The target is a DUF2007 domain-containing protein from Capnocytophaga.

Target sequence: MKTELKKLYEGDLSTVTLLKAALEAVEITPIVKDPMASATIAGYGALGGAQQVFVFEDQWEQATTILRELNLNEG

Starting nanobody, numbered sequentially along the chain: QVQLQESGGGLVQPGGSLRLSCAASGSISSANTMGWYRQDPGKGRELVALIGIRGFLIYAGSVKGRFTISRDNAKNTVYLEMSSLKPEDTAVYYCNAFSRYSPSPGEQFWGQGTQVTVSS

Computed backbone of the complex, before any changes:
């Protein structure tokens, strides 16, 4: 079974918040990670640190379609 | 400075209809993704509908089939046509715009909200 997490997107907090809301509207619950944050600076890390969005492999096609339609797949 | 102005909220009976409008002014370009969120008292803000620059549509499951989002890119205006309204649709509805090219990339803009009340 394909249960592997794959990184869908990396970006700032406001963009990730939009992407998460869009994915949740289609019943995908992404896993969001802040690789620059520690427990003691988690709030501080949101100021400019990249947020990483992961989805499971079987959600990949739908998730990448949403990414594309939100114009977040450039560069 | 970007400003979003909602209008069209009000009190309606169950089964009724309303049309919400959100006009964007300032430096928001037609490349922005726009949408509607709503918030019940004591709860978080939830996405109702989104529309992308190419017309891509996302609806929350609870409103699919009853609400229609549309956009006039020439006017930077987004609409939410709500039909078959239910008491559980009672909420403050907020317009949202997401910009990739404003003074800070990734900025979100919110309106002040418009109250929709569906009387029981």
């Amino acid at each position: 079974m394909k249960t592997e997490l794959k990184k869908l997107y990396e970006g700032d907090l406001s963009t990730v918040t939009l992407l998460k809301a869009a994915l949740e509207a289609v019943e995908i619950t992404p896993i969001v990670k802040d690789p620059m944050a520690s427990a003691t600076i988690a709030g501080y890390g949101a100021l400019g640190g990249a947020q990483q969005v992961f989805v499971f492999e079987d959600q990949w096609e739908q998730a990448t379609t949403i990414l594309r339609e939100l114009n977040l797949n450039e560069g | 400075q970007v400003q979003l102005q909602e209008s069209g909220g009000g009190l309606v009976q169950p089964g009724g209809s309303l049309r919400l409008s959100c006009a964007a002014s300032g430096s928001i370009s037609s490349a922005n993704t726009m949408g509607w969120y709503r918030q019940d008292p004591g709860k978080g803000r939830e996405l109702v509908a989104l529309i992308g620059i190419r017309g891509f549509l996302i609806y929350a499951g609870s409103v699919k089939g009853r609400f229609t989002i549309s956009r006039d890119n020439a006017k930077n205006t987004v609409y939410l046509e709500m039909s078959s309204l239910k008491p559980e649709d009672t909420a403050v509805y907020y317009c949202n715009a997401f910009s990739r090219y404003s003074p800070s990339p990734g900025e979100q803009f919110w309106g002040q909200g418009t109250q929709v009340t569906v009387s029981s």

Every structure and binding effect described here is a computational prediction, not a measurement.

Would R54S+Q108H count as affinity maturation? The nanobody's R54 is in CDR2 and Q108 in CDR3, and neither has known contacts because the starting design cannot be placed reliably on the target. No, predicted affinity stays flat. The variant's position is just as uncertain, and both mutations are set aside.

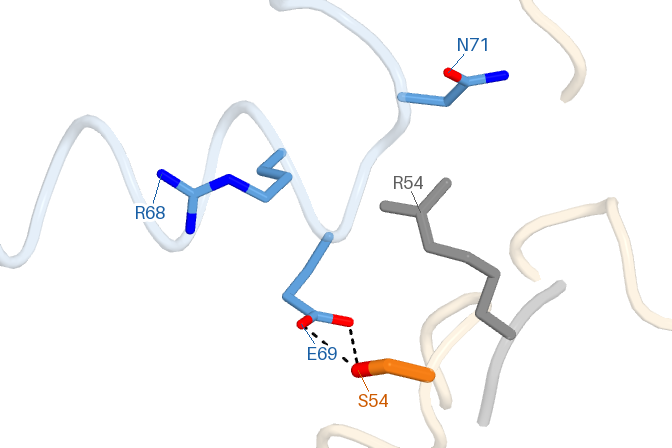
R54S near target R68, E69 and N71, with the old side chain in gray, the new one in orange and target residues in blue. Throughout, dashed lines are the polar contacts of just the one model drawn; the description keeps to bonds found in a majority of the models.

Does R100K, in CDR3 of that same unplaced starting design, make a weaker binder? Not weaker, just equivalent in the prediction. Lysine keeps the positive charge, and there is still no dependable complex to interpret. R100 stays.

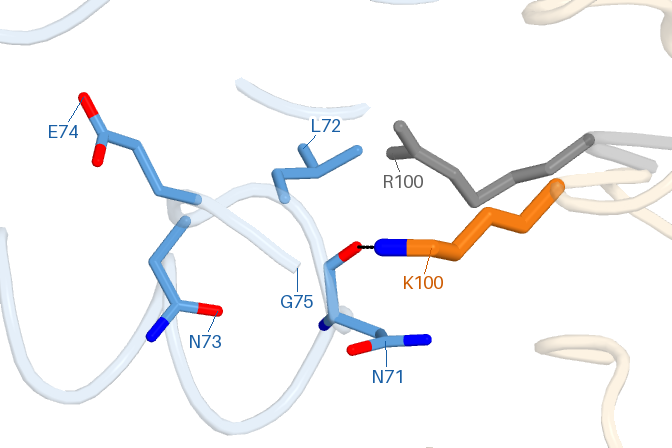
R100K beside target residues N71 through G75.

What does I58L+Q108H do to binding? It changes CDR2 and CDR3 together, at residues whose partners are still unknown. It enhances predicted binding, and this becomes the best design so far. A defined interface appears: L58 rests against the target's helical residues A22 and I66, while H108 lies against target S14 and L18 and hydrogen-bonds to the S14 backbone.

Leucine plausibly suits that greasy patch, and histidine offers both a flat ring and a polar group. Q108H brought no gain alongside R54S, but neither of these mutations is tested alone, so they share the credit.

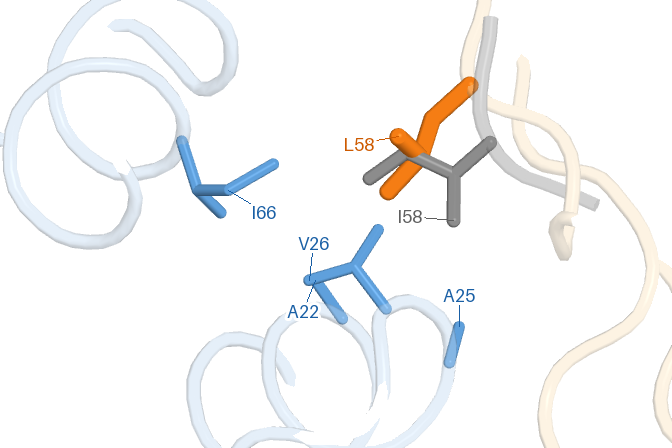
I58L among target A22, A25, V26 and I66.

Would F98V be a stronger or a weaker candidate? In the best design so far, F98 of CDR3 covers target S14, T15 and L18. Weaker, the prediction suggests, so F98 stays. The variant has no reliable placement, probably because valine is too short to span the stretch of helix that the aromatic ring covers.

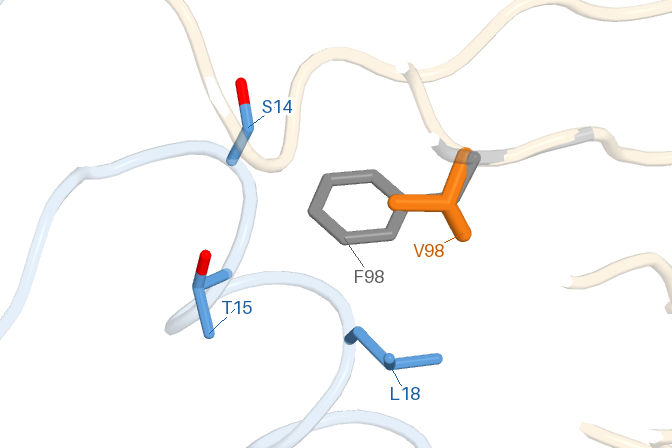
F98V by target S14, T15 and L18, with the two designs superimposed.

Would R100N mature affinity? The nanobody's R100 now hydrogen-bonds to the backbone of target N71 and leans on L72. No, it erodes predicted affinity and is dropped. The complex again becomes uncertain. Asparagine can form hydrogen bonds, but it may lack the reach or charge to engage this target loop.

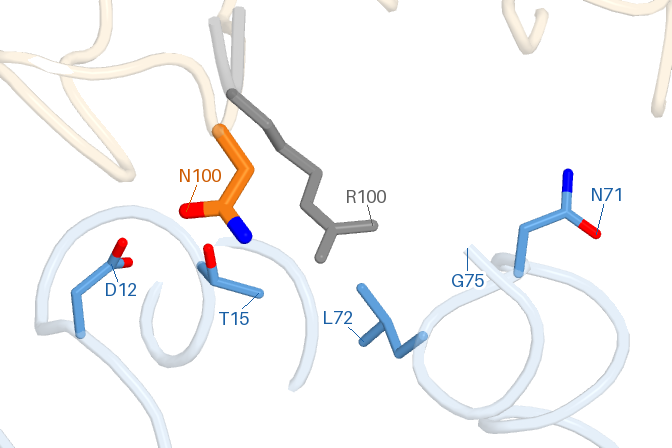
R100N with target D12, T15, N71, L72 and G75, the two designs superimposed.

Might L58W+H108Y weaken the binder? It replaces the leucine on target A22 and I66 and the histidine on target S14 and L18. Yes, the predicted binding is weaker, and both are discarded. No dependable arrangement remains. The larger rings may crowd the interface, though the fault could lie with either or both.

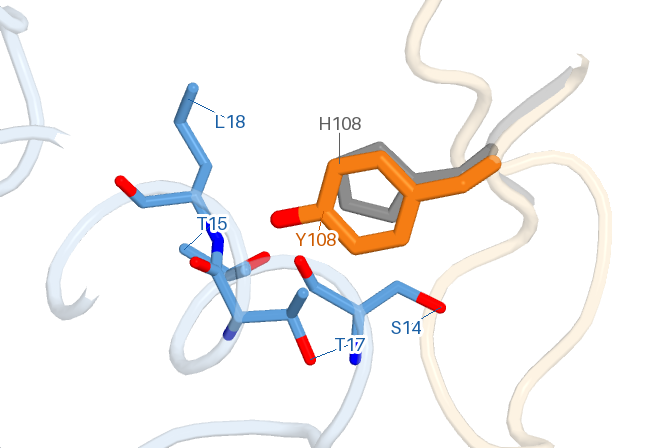
H108Y near target S14, T15, T17 and L18, with the two designs superimposed.

How does L58V, which shortens the side chain facing target A22 and I66, affect binding? It impairs predicted binding, so L58 stays. Once more the nanobody cannot be placed with confidence. Every design with isoleucine, tryptophan or valine here has shared that problem, suggesting that leucine's particular length and branching matter beyond simple hydrophobicity.

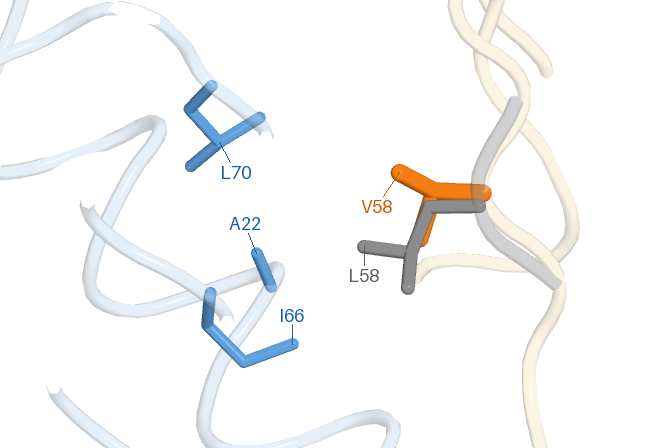
L58V near target A22, I66 and L70, with the two designs superimposed.

Is S102R a stronger or a weaker candidate? This CDR3 serine has no lasting contact with the target. Much stronger, by prediction, and it becomes the best design so far. R102 itself only grazes G75, the last residue of the target sequence. Its neighbors gain more: R100 hydrogen-bonds to target Y9, P105 settles against target D12, and the backbone of G106 hydrogen-bonds to D12.

The likely benefit is indirect, with CDR3 seating better as a whole. Extra positive charge may also suit the target's acidic surface.

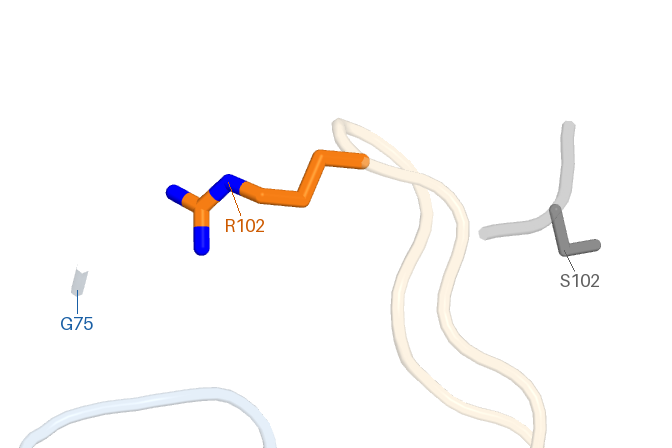
S102R beside target G75, with the two designs superimposed.

Would P103G, at a CDR3 proline that stays off the target, mature affinity? No, predicted affinity is level. Glycine finds no partner either, and the flexibility it usually brings makes no evident difference. P103 is retained.

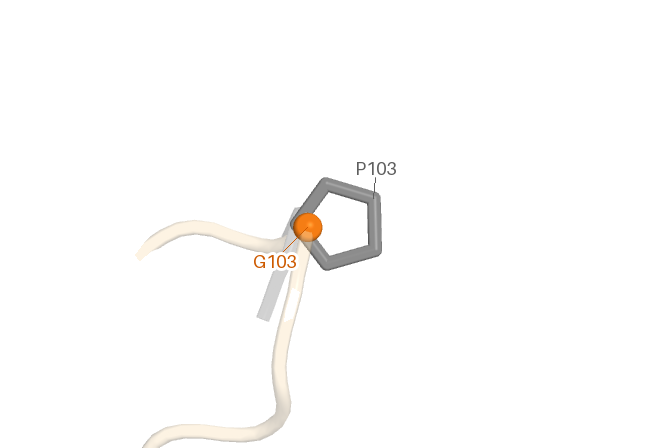
P103G, with no target residue close enough to draw.

Does I28T make a weaker binder? I28 sits in CDR1 and has no consistent contact with the target. Not weaker; the predicted binding is stronger, in fact, making this the best design so far. T28 also stays clear of the target, but L50 in CDR2 now meets target L70. A smaller, more polar residue may let the loops settle differently, although the contacts do not explain how.

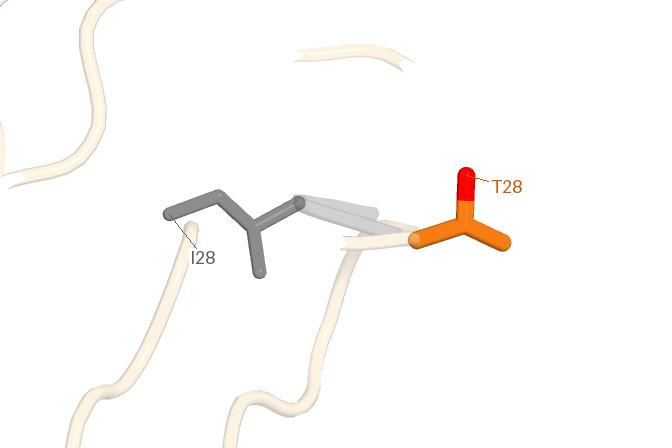
I28T in the two superimposed designs, with no target residue close enough to draw.

What does T33V do to binding? T33, in CDR1, rests on target L18. It impairs predicted binding and is left behind. V33 keeps L18 and adds target L70, but the nanobody's L50 switches from L70 to L18, and its framework residue L47 loses target A22.

Valine is about the size of threonine, with a methyl in place of the hydroxyl, so it looks a natural partner for two leucines. Its extra contact seems to come at the expense of the surrounding fit.

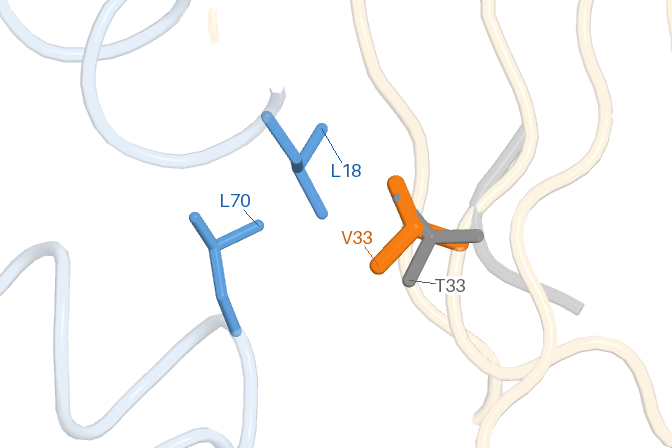
T33V next to target L18 and L70.

Would Y101R be a stronger or a weaker candidate? This CDR3 tyrosine has no regular partner on the target. Neither; the predictions are about equal, and Y101 stays. R101 makes no lasting contact, though neighboring R102 gains a hydrogen bond to the backbone of target E74. Apparently, more positive charge in this loop is not enough by itself.

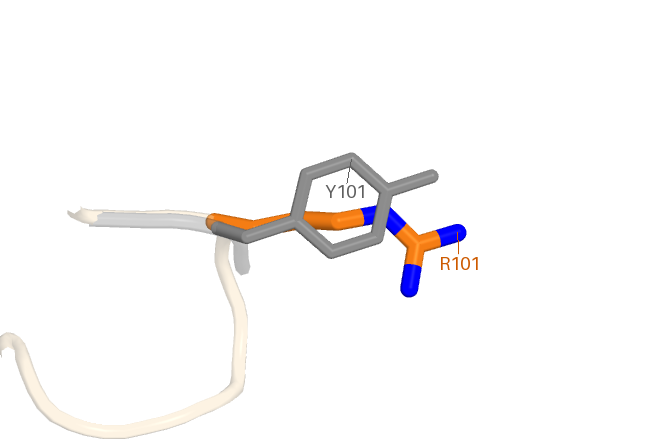
Y101R, with no target residue near enough to show.

Would S30A+T33V count as maturing affinity? Both are in CDR1, where S30 stays off the target and T33 touches target L18. No, predicted affinity falls, and neither is kept. A30 contacts nothing consistently, V33 reaches L18 and L70, and L50 again trades L70 for L18. The repeated shift points toward valine as the cause, with alanine failing to offset it.

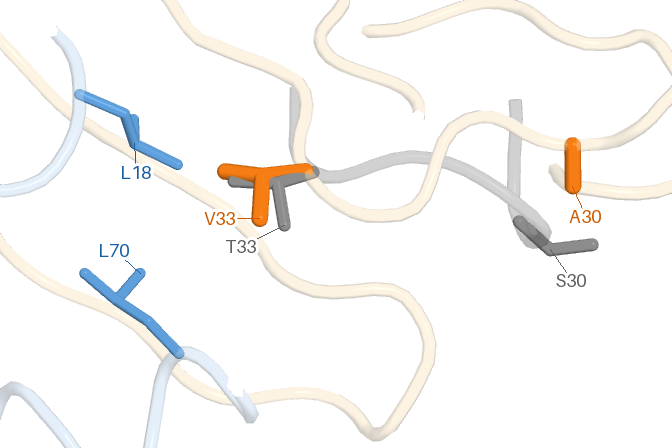
T33V+S30A, with target L18 and L70.

Might T33V+R100K weaken binding? It alters the threonine on target L18 and the arginine hydrogen-bonded to target Y9. Yes, this is a weaker binder in the prediction, and it is dropped. K100 forms a salt bridge with target D12 in place of the Y9 bond. Meanwhile V33 touches L18 and L70, L50 makes the same switch, and the nanobody's framework Y37 loses target A21. Since T33V is unfavorable alone, lysine cannot be blamed, but its salt bridge does not rescue the design.

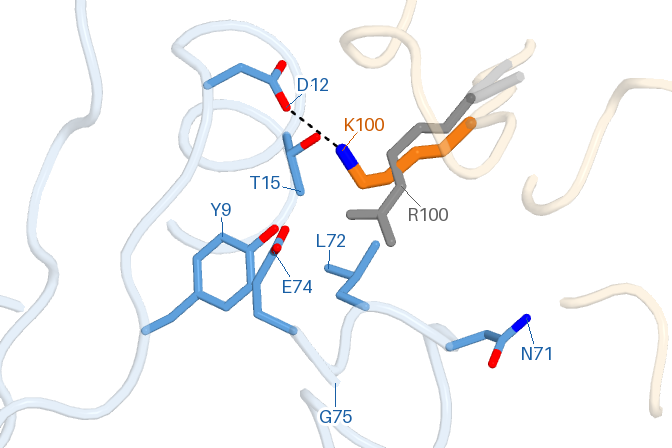
R100K amid target Y9, D12, T15, N71, L72, E74 and G75.

What effect does T33V+S99I have? T33 lies on target L18, while S99 in CDR3 has no stable contact. It impairs predicted binding, so both original residues stay. I99 finds no hydrophobic partner on the target. V33 again spans L18 and L70, L50 moves from L70 to L18, and Y37 lets go of target A21. The disturbance that accompanies valine is the likeliest explanation.

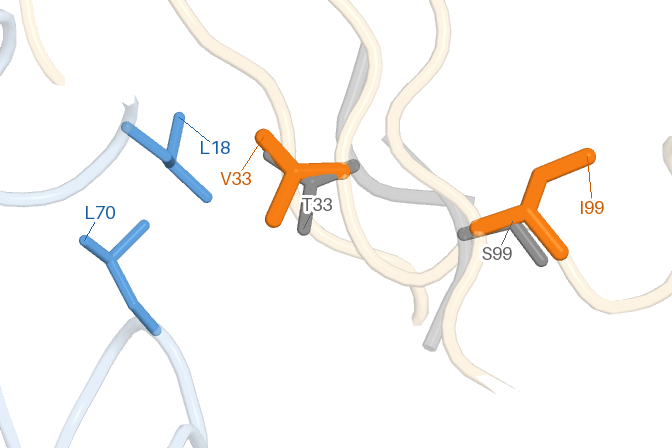
T33V+S99I, with target L18 and L70.

Is P103G a stronger or a weaker candidate now that T28 is present? The proline still sits away from the target. Neither; it is predicted to be equivalent. Glycine again makes no lasting contact, suggesting that this position tolerates either residue, and P103 stays.

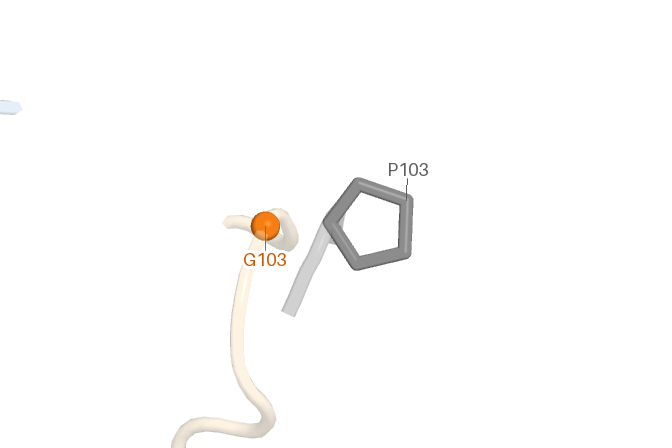
P103G, with no target residue close enough to be shown.

The best design overall carries I28T+I58L+S102R+Q108H. It is predicted to bind far better than the starting nanobody, though confidence in its modelled interface is only moderate.

Final sequence: QVQLQESGGGLVQPGGSLRLSCAASGSTSSANTMGWYRQDPGKGRELVALIGIRGFLLYAGSVKGRFTISRDNAKNTVYLEMSSLKPEDTAVYYCNAFSRYRPSPGEHFWGQGTQVTVSS

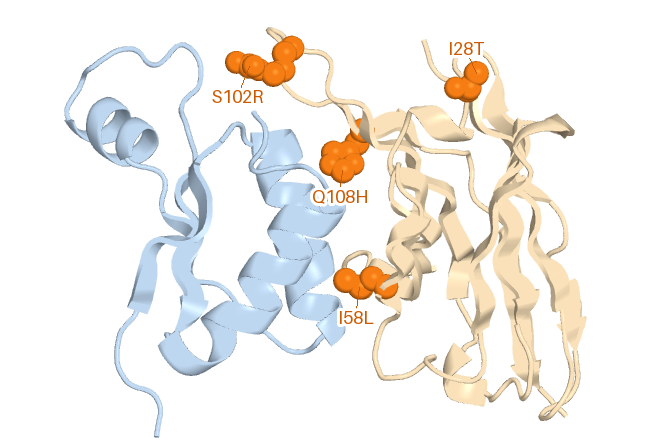
The whole final complex, with the target in pale blue, the nanobody in pale orange and the side chains that differ from the start as orange spheres.

So what does this target want? The predictions favor well-fitted hydrophobic side chains across its helices. That means leucine at nanobody position 58, which ends up against target V26 and I66, and a broad ring at 98 over target S14, T15 and L18. Threonine at 33 touches target L18 while leaving L50 on L70. The nanobody's F56 covers target E69 and L70, and its framework Y37 and L47 together cover target A21, A22 and A25.

Around that core, the predictions favor hydrogen bonds, many to the target's backbone. H108 bonds to target S14, R100 to Y9, and R102, in the final model, to G75. The nanobody's R54 reaches target R68, while the backbones of its G61 and G106 engage target A25 and D12/S14, respectively. Away from the interface, threonine is preferred to isoleucine at 28, and positions 101 and 103 tolerate the changes tried.

The predictions argue against valine at 33, 58 or 98, asparagine at 100, and enlarging 58 and 108 together. They also suggest judging a new contact by what happens to its neighbors, since a closer touch at one position can cost packing elsewhere.